The target is a response regulator receiver domain-containing protein from Mucilaginibacter, possibly just one domain of it. Its binding site combines helical surface with a neighbouring loop.

Target sequence: MKKILLVDDNLDIVQIVEEVLAYEGFEVKAEMSGYGLIAIAEEYLPDLVILDYRLGDGNGGELCQQMKTCTALKHIPVIIFSAYIQPGSDLSDFGCDEVILKPFDLEVLAETVKRLLYRNAVKL

Starting minibinder, 64 residues: QSIYRGIGNFEALLFLLKDAYLAGSPEADEIVRAPERVIRNLPSPGKRRLYRRILDKFVRRHRQ

Folding the sequences together gives this model.
């Protein structure tokens, strides 16, 4: 079973994402804060991480950079949720694999997660 | 009727509904019909049940 780590301090978003991804057969662990994300990810060993860009105690883009510089975690795909992309800001500079704008289509979320989880599948 | 009829994004409709509940708006009962319409138009019975569960939990959390 594929494991998803979600970091978002909006409980409504957490509940929506948990329902959608559980329906697809994924396990979801949700964190309300990015504090200690590296340690949490090393313990949970997620197959994919979803980070809200705006967190009350930090910035999801900076958390993505920390993951991508960590040898044990840098292979894990990262989606950033963002309500807004400011002109002149390039969220790809954080090294994330995908950006999903809020409000998001629930089917697009599910398909994006599946696409990133299985992007290296070998055709047989 | 309201402008919310033209919004097809389910998450957006949920958060508009939340805002209406928080404001004590009498429009909340009308606004809830928009996500219900999205659910009815889903082709899969399994997806209709999933979205219904999401909506029902959301309403219970935010309705007075």
């Amino acid at each position: 079973m594929k494991k998803i780590l979600l970091v978002d301090d909006n409980l409504d978003i957490v509940q929506i994402v948990e329902e959608v991804l559980a329906y697809e057969g994924f396990e979801v662990k949700a964190e309300m804060s990015g504090y200690g994300l590296i340690a949490i990810a090393e313990e949970y060993l997620p197959d994919l991480v979803i980070l809200d860009y705006r967190l009350g105690d930090g910035n999801g883009g900076e958390l993505c950079q920390q993951m991508k510089t960590c040898t044990a975690l840098k292979h894990i795909p990262v989606i950033i949720f963002s309500a807004y992309i400011q002109p002149g800001s390039d969220l790809s500079d954080f090294g994330c694999d995908e950006v999903i704008l809020k409000p998001f289509d629930l089917e697009v979320l599910a398909e994006t997660v599946k696409r990133l989880l299985y992007r290296n599948a070998v055709k047989l | 009727q309201s402008i919310y009829r033209g919004i097809g994004n389910f998450e957006a409709l949920l958060f508009l509904l939340k805002d209406a509940y928080l404001a004590g708006s009498p429009e909340a009962d009308e606004i809830v019909r928009a996500p219900e319409r999205v659910i009815r138009n889903l082709p899969s019975p399994g997806k209709r049940r999933l979205y219904r569960r999401i909506l029902d939990k959301f309403v219970r959390r935010h309705r007075q």

At the site, the target offers nonpolar Ile13, Ile16, Val20, Pro103, Phe104 and Leu106, along with Gln15, Tyr23 and the acidic Asp12, Glu19 and Glu107. All structures and binding effects here come from computation, not experiment. Each candidate is made from and compared with the best design so far, called the parent sequence.

Q: Binder Glu11 lies against target Pro103 and Phe104, hydrogen bonding to the latter's backbone, while binder Leu50 rests on Glu19, Val20 and Tyr23. Would E11W/L50K leave binding unaffected?

A: No, predicted binding drops sharply, and the binder cannot be placed reliably. Tryptophan may crowd the target's loop, or lysine may be a poor partner for Val20.

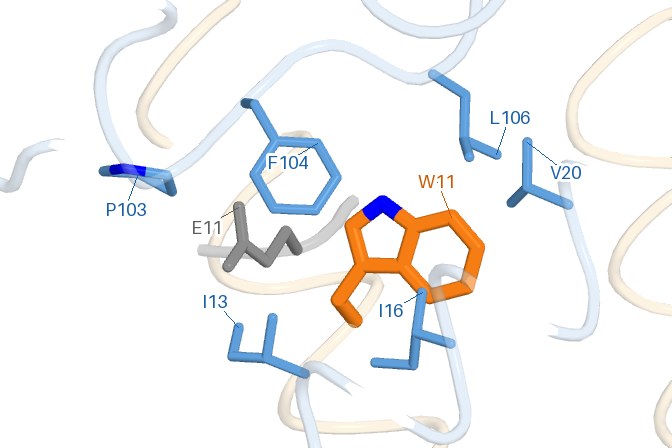
Binder edit E11W near target Pro103 and Phe104, with the old side chain gray, the new one orange and target residues blue. Each close-up shows one of several predicted models, with close polar atoms joined by dashes; the text follows the consensus of the predictions, so the two can differ.

Q: F10I/E11S/Y51R/F58K changes Glu11 again. Binder Phe10 and Tyr51 touch target Leu106, Tyr51 also hydrogen bonds to Glu107, and Phe58 meets Asp12. Is binding better, or not?

A: It is predicted to be far worse, with no dependable model of the complex. Giving up three aromatic rings plausibly removes too much packing surface.

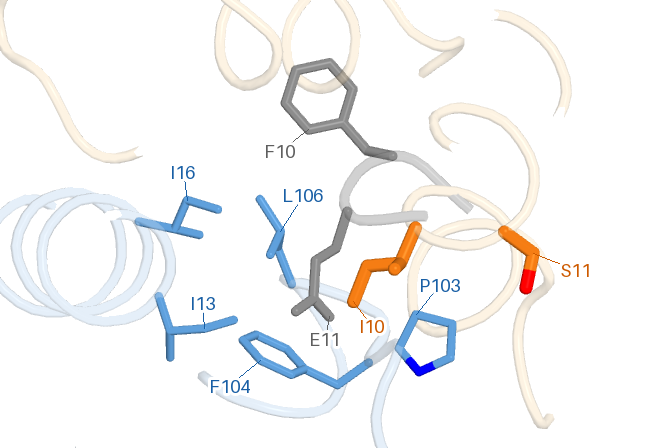
E11S and F10I, overlaid on the parent's pose, near target Pro103, Phe104 and Leu106.

Q: E11Y/L14A/Y51E/R61G revisits Glu11 and Tyr51. It also replaces binder Leu14, which touches target Ile16, and binder Arg61, which forms a salt bridge with Asp12 and a hydrogen bond with Gln15. Would you expect a less stable complex?

A: Yes, it is predicted to be greatly destabilised, and no clear binding mode emerges. The new Glu51 could repel target Glu107, while glycine cannot replace the arginine's salt bridge.

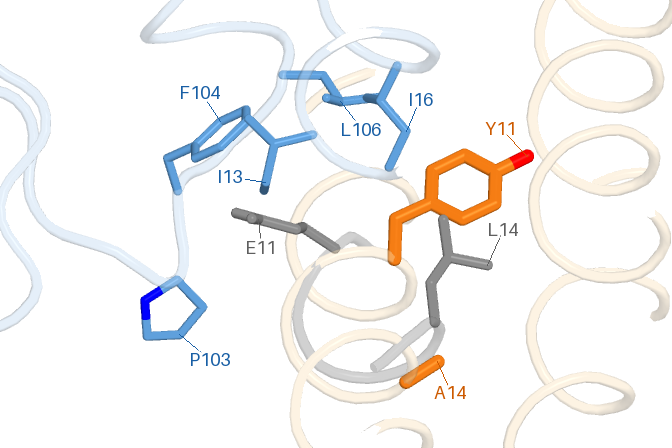
E11Y and L14A beside target Ile13, Ile16 and Phe104.

Q: Binder Leu14 and Phe58 contact target Ile16 and Asp12 respectively, Gly46 grazes Tyr23, and Arg53 pairs with Glu19. Is it true that L14Y/G46S/R53D/F58M makes no difference?

A: No, computed binding falls steeply, leaving the geometry uncertain. One suspect is Asp53, which would put a negative charge next to target Glu19.

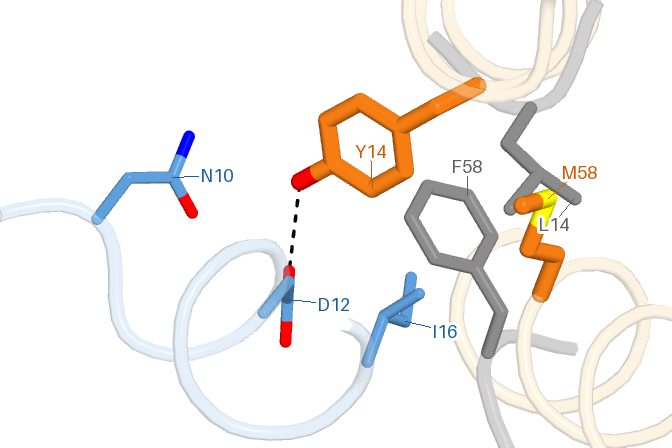
L14Y and F58M with target Asn10, Asp12 and Ile16.

Q: L50V/R61K shortens binder Leu50, over target Glu19, Val20 and Tyr23, and swaps the arginine that engages Asp12 and Gln15. Does binding improve?

A: No, it is predicted to be worse. Val50 keeps target Glu19 and Tyr23 but misses Val20, and Lys61 keeps the Asp12 salt bridge but loses Gln15. A new hydrogen bond from binder Ser44 to target Tyr23 apparently fails to make up for the shorter reach of these side chains.

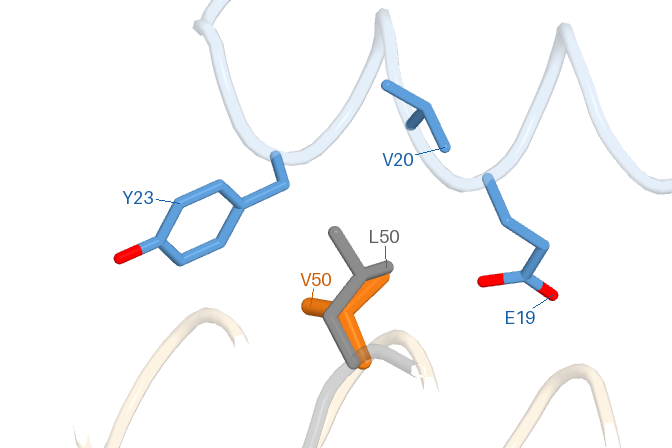
L50V against target Glu19, Val20 and Tyr23.

Q: Binder Phe15 covers target Asp12 and Ile13. F10P/L14F/F15L/R61F replaces it along with Phe10 (on Leu106), Leu14 (on Ile16) and Arg61 (on Asp12 and Gln15). Would this destabilise the complex?

A: Yes, severely, according to the prediction, which yields no trustworthy arrangement. Proline may disturb the binder's first helix, and phenylalanine at 61 offers no charge to target Asp12.

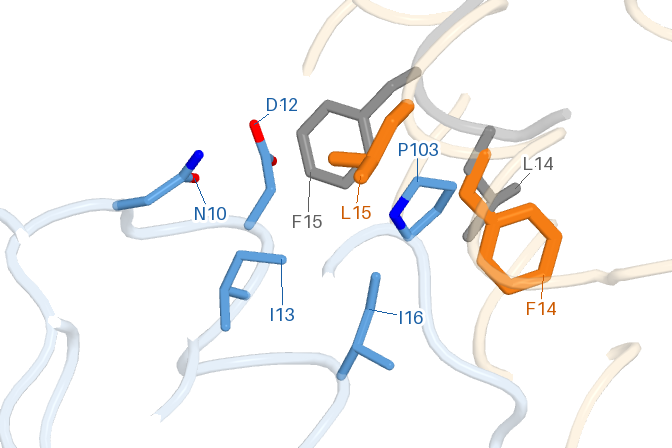
F15L and L14F near target Asp12, Ile13 and Ile16.

Q: Binder Gly8 has no lasting target contact, Glu11 sits on Pro103 and Phe104, Lys57 forms a salt bridge with Glu19, and His62 hydrogen bonds to Asp12. Would G8K/E11L/K57L/H62Y leave binding as it is?

A: No, predicted binding rises, and this candidate becomes the parent sequence. Binder Leu11 gives up the backbone hydrogen bond but touches target Ile13 as well as Pro103 and Phe104. Tyr62 keeps the bond to Asp12, Leu57 only brushes Glu19, and Lys8 finds no steady partner.

Elsewhere, binder Ile54 and Phe58 take over from Leu14 on target Ile16, and binder Asn9 loses its hydrogen bond to Phe104. Leucine plausibly suits the nonpolar patch better than glutamate, which is costly to bury, but no single edit can take the credit.

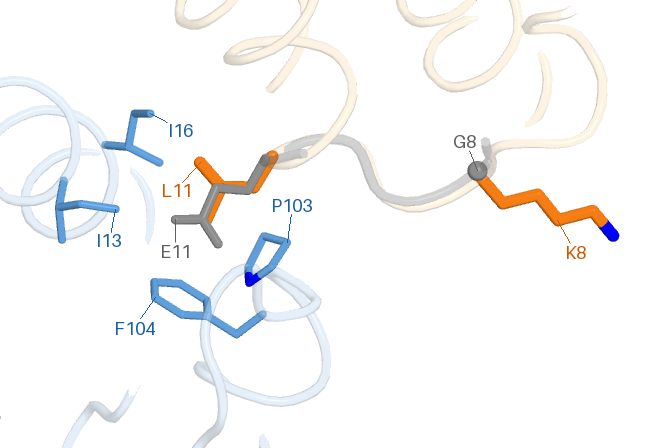
E11L and G8K with target Ile13, Pro103 and Phe104.

Q: Binder Ile54 now touches target Ile16 and Glu19, and binder Phe58 touches Asp12 and Ile16. Is binding better after I54L/F58I, or not?

A: Better, yes, as modelled, so both edits join the parent sequence. Leu54 keeps both partners, while Ile58 keeps only Asp12. Binder Leu11 gains target Ile16 and binder Leu50 regains Val20, though Phe10 eases off Leu106. The new shapes may let the helices settle more snugly.

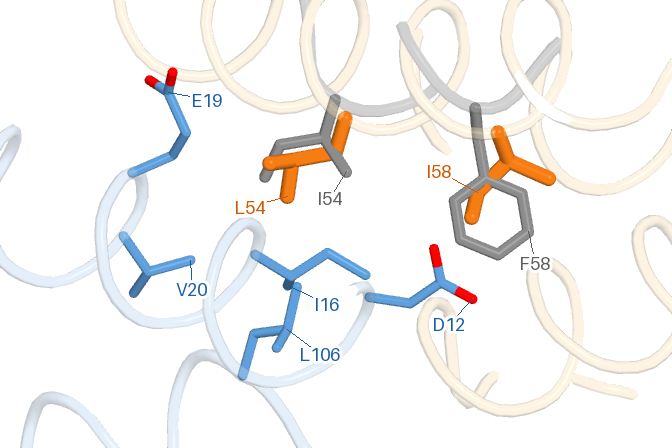
I54L and F58I facing target Asp12, Ile16 and Glu19.

Q: Binder Phe15 lies over target Asp12 and Ile13, and binder Leu57 now leans on Gln15. Would you expect F15M/L57W to destabilise the complex?

A: Yes, the modelled complex is much less stable, and the binder shifts. Trp57 contacts target Leu11 and Gln15 and hydrogen bonds to Asp12, while binder Ile3 and Tyr4 reach the area of target Tyr23, Glu24 and Leu106. However, Met15 has no steady contact, binder Leu11 leaves Ile13 and Pro103, and Asn9 loses a hydrogen bond to the Pro103 backbone. The new contacts seem a poor trade for the first helix's grip.

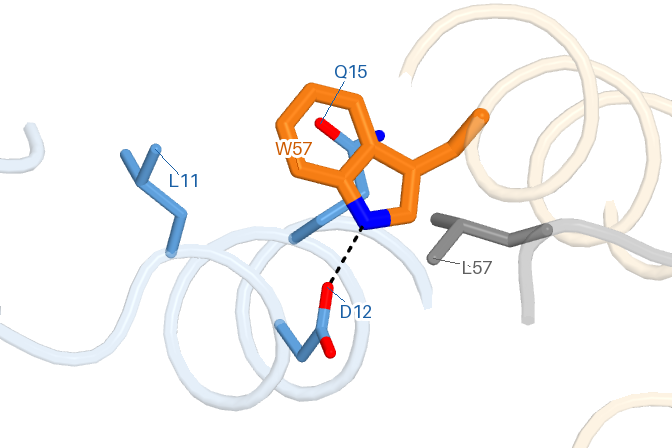
L57W beside target Leu11, Asp12 and Gln15.

Q: Binder Phe10 skims target Leu106, Arg53 pairs with Glu19, Leu54 contacts Ile16 and Glu19, and Leu57 meets Gln15. Is binding unaffected by F10Y/R53W/L54M/L57E?

A: No, a large drop is predicted, without a convincing placement. Removing a positive charge and adding a negative one probably works against the binder near target Glu19.

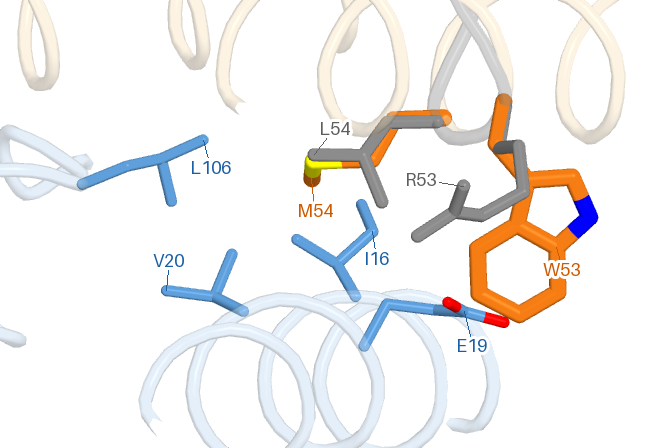
L54M and R53W, overlaid on the parent's pose, near target Ile16, Glu19 and Val20.

Q: R53A/L54F changes just the binder arginine paired with target Glu19 and the leucine on Ile16 and Glu19. Is binding any better?

A: No, it is computed to be far worse, and the interface is unresolved. Alanine cannot form the salt bridge, and phenylalanine may be too bulky. Either could be responsible.

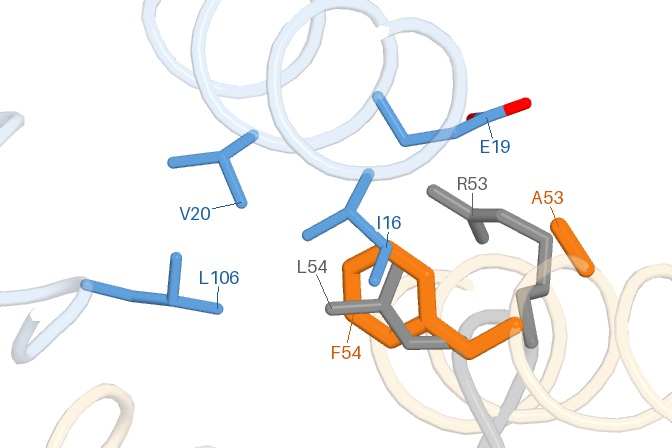
L54F and R53A with target Ile16, Glu19 and Val20.

Q: F15Q/L50M/Y51M/I58V alters binder Phe15 (on target Asp12 and Ile13), Leu50 (on Glu19, Val20 and Tyr23), Tyr51 (on Leu106 and Glu107) and Ile58 (on Asp12). Should the complex lose stability?

A: Yes, a great deal in the prediction, which settles on no reliable orientation. Losing two rings and the tyrosine hydroxyl may loosen both contacting helices at once.

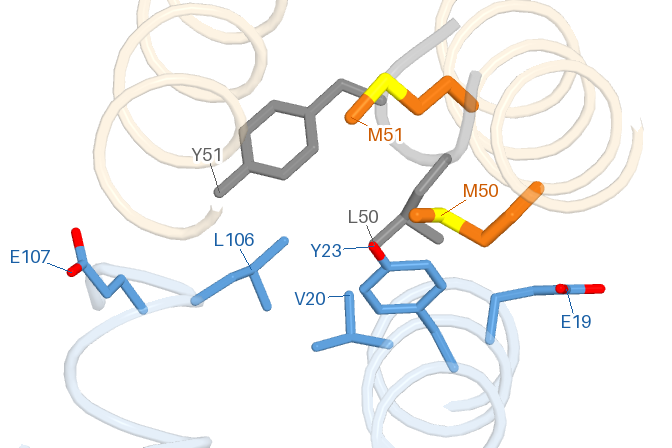
L50M and Y51M near target Val20, Tyr23, Leu106 and Glu107.

Q: Binder Leu11 nestles among target Ile13, Ile16, Pro103 and Phe104, and Tyr51 spans Leu106 and Glu107. Binder Glu27 and Glu30, on the second helix, make no steady contact. Would L11V/E27D/E30D/Y51R leave binding unchanged?

A: No, expected binding is far weaker, and the contacts cannot be read with confidence. Valine may be too short to fill the patch, and arginine, despite complementing Glu107, may not replace a ring against Leu106.

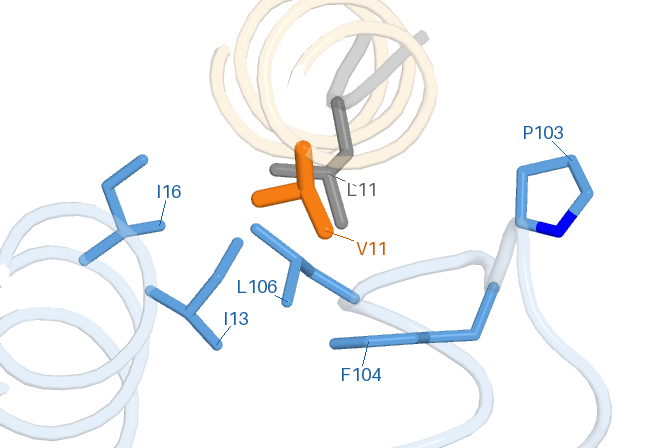
L11V among target Ile13, Ile16, Pro103 and Phe104.

Q: Binder Ala12 sits against target Pro103, and binder Tyr51 against Leu106 and Glu107. Is binding better after A12W/Y51V, or not?

A: It is predicted to be much worse, with no credible bound structure. Tryptophan may not fit where a methyl group did, and valine cannot hydrogen bond to Glu107.

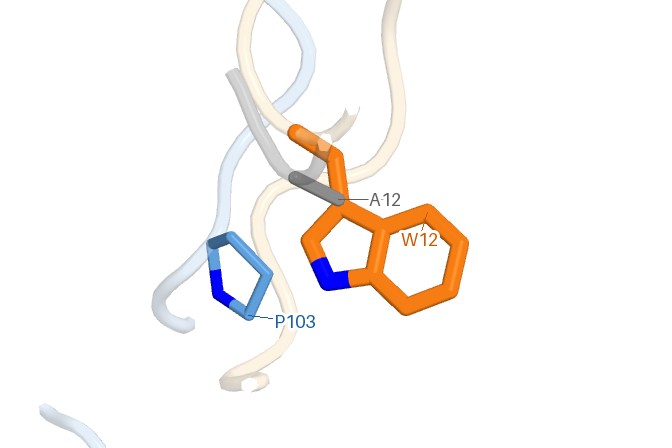
A12W, overlaid on the parent's pose, next to target Pro103.

Q: Binder Leu50 covers target Glu19, Val20 and Tyr23, and binder Arg53 bridges to Glu19. Would you expect L50H/R53H to destabilise the complex?

A: Yes, predicted stability falls a long way, and the binder's position is uncertain. Histidine is more polar than leucine and mostly uncharged at neutral pH, so it probably fills neither role.

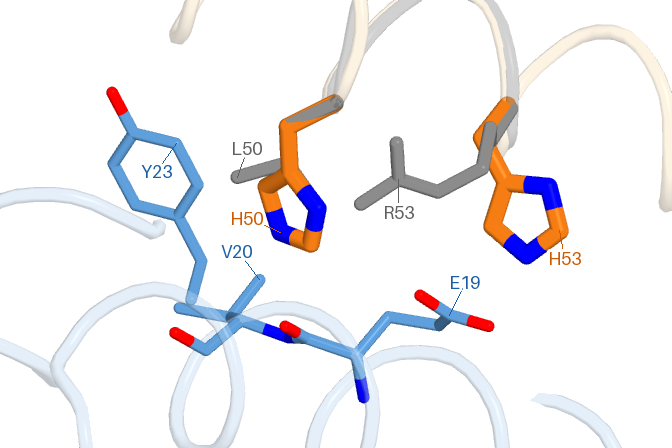
L50H and R53H, overlaid on the parent's pose, with target Glu19, Val20 and Tyr23.

Q: Binder Leu54 rests on target Ile16 and Glu19, and binder Ile58 on Asp12. Is it true that L54H/I58V would leave binding unaffected?

A: No, computed binding drops heavily, with no well-defined complex. A polar ring beside target Ile16 is a plausible cause, though the smaller valine may contribute.

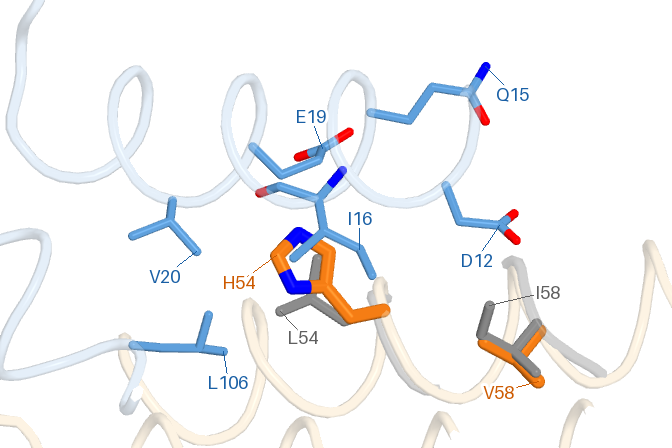
L54H and I58V, overlaid on the parent's pose, near target Asp12, Ile16 and Glu19.

The best design overall carries G8K/E11L/I54L/K57L/F58I/H62Y. It is predicted to bind far better than the starting design, with a confidently modelled interface.

Final sequence: QSIYRGIKNFLALLFLLKDAYLAGSPEADEIVRAPERVIRNLPSPGKRRLYRRLLDLIVRRYRQ

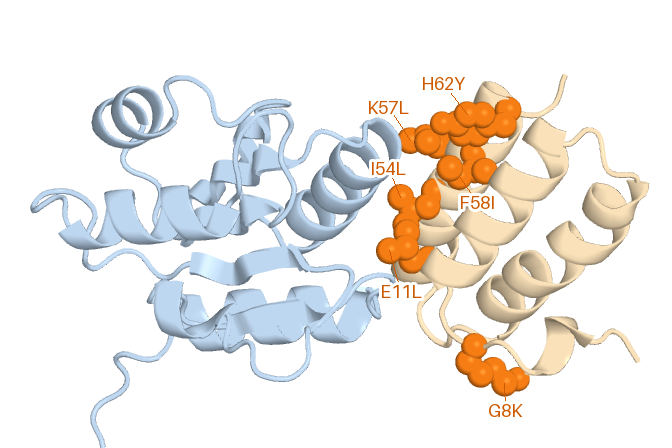
The final complex, with the target pale blue, the binder pale orange and side chains that differ from the start as orange spheres.

For this target, the predictions favor moderately sized nonpolar side chains at the centre of the interface. Binder Leu11 sits among target Ile13, Ile16, Pro103 and Phe104, Leu54 on Ile16, and Leu50 on Val20 and Tyr23. Around them, the binder keeps a small Ala12 against Pro103, Asn9 bonded to that proline's backbone, aromatic Phe15 on Ile13, and Tyr51 on Leu106 and Glu107. Binder Leu57 and Ile58 rest on target Gln15 and Asp12.

The predictions also favor positive charges or hydrogen bond donors opposite the target's acids: binder Lys18, Arg61 and Tyr62 for Asp12, Arg53 for Glu19, and Lys47 for Glu107. Not every salt bridge is essential, since the best design does without the one from Lys57.

Because the edits came in groups, the cautions are inferences. Avoid large rings at binder positions 11, 12 and 54, polar replacements for the central leucines, acids facing the target's acids, and the loss of Phe15, Tyr51, Arg53 or Arg61.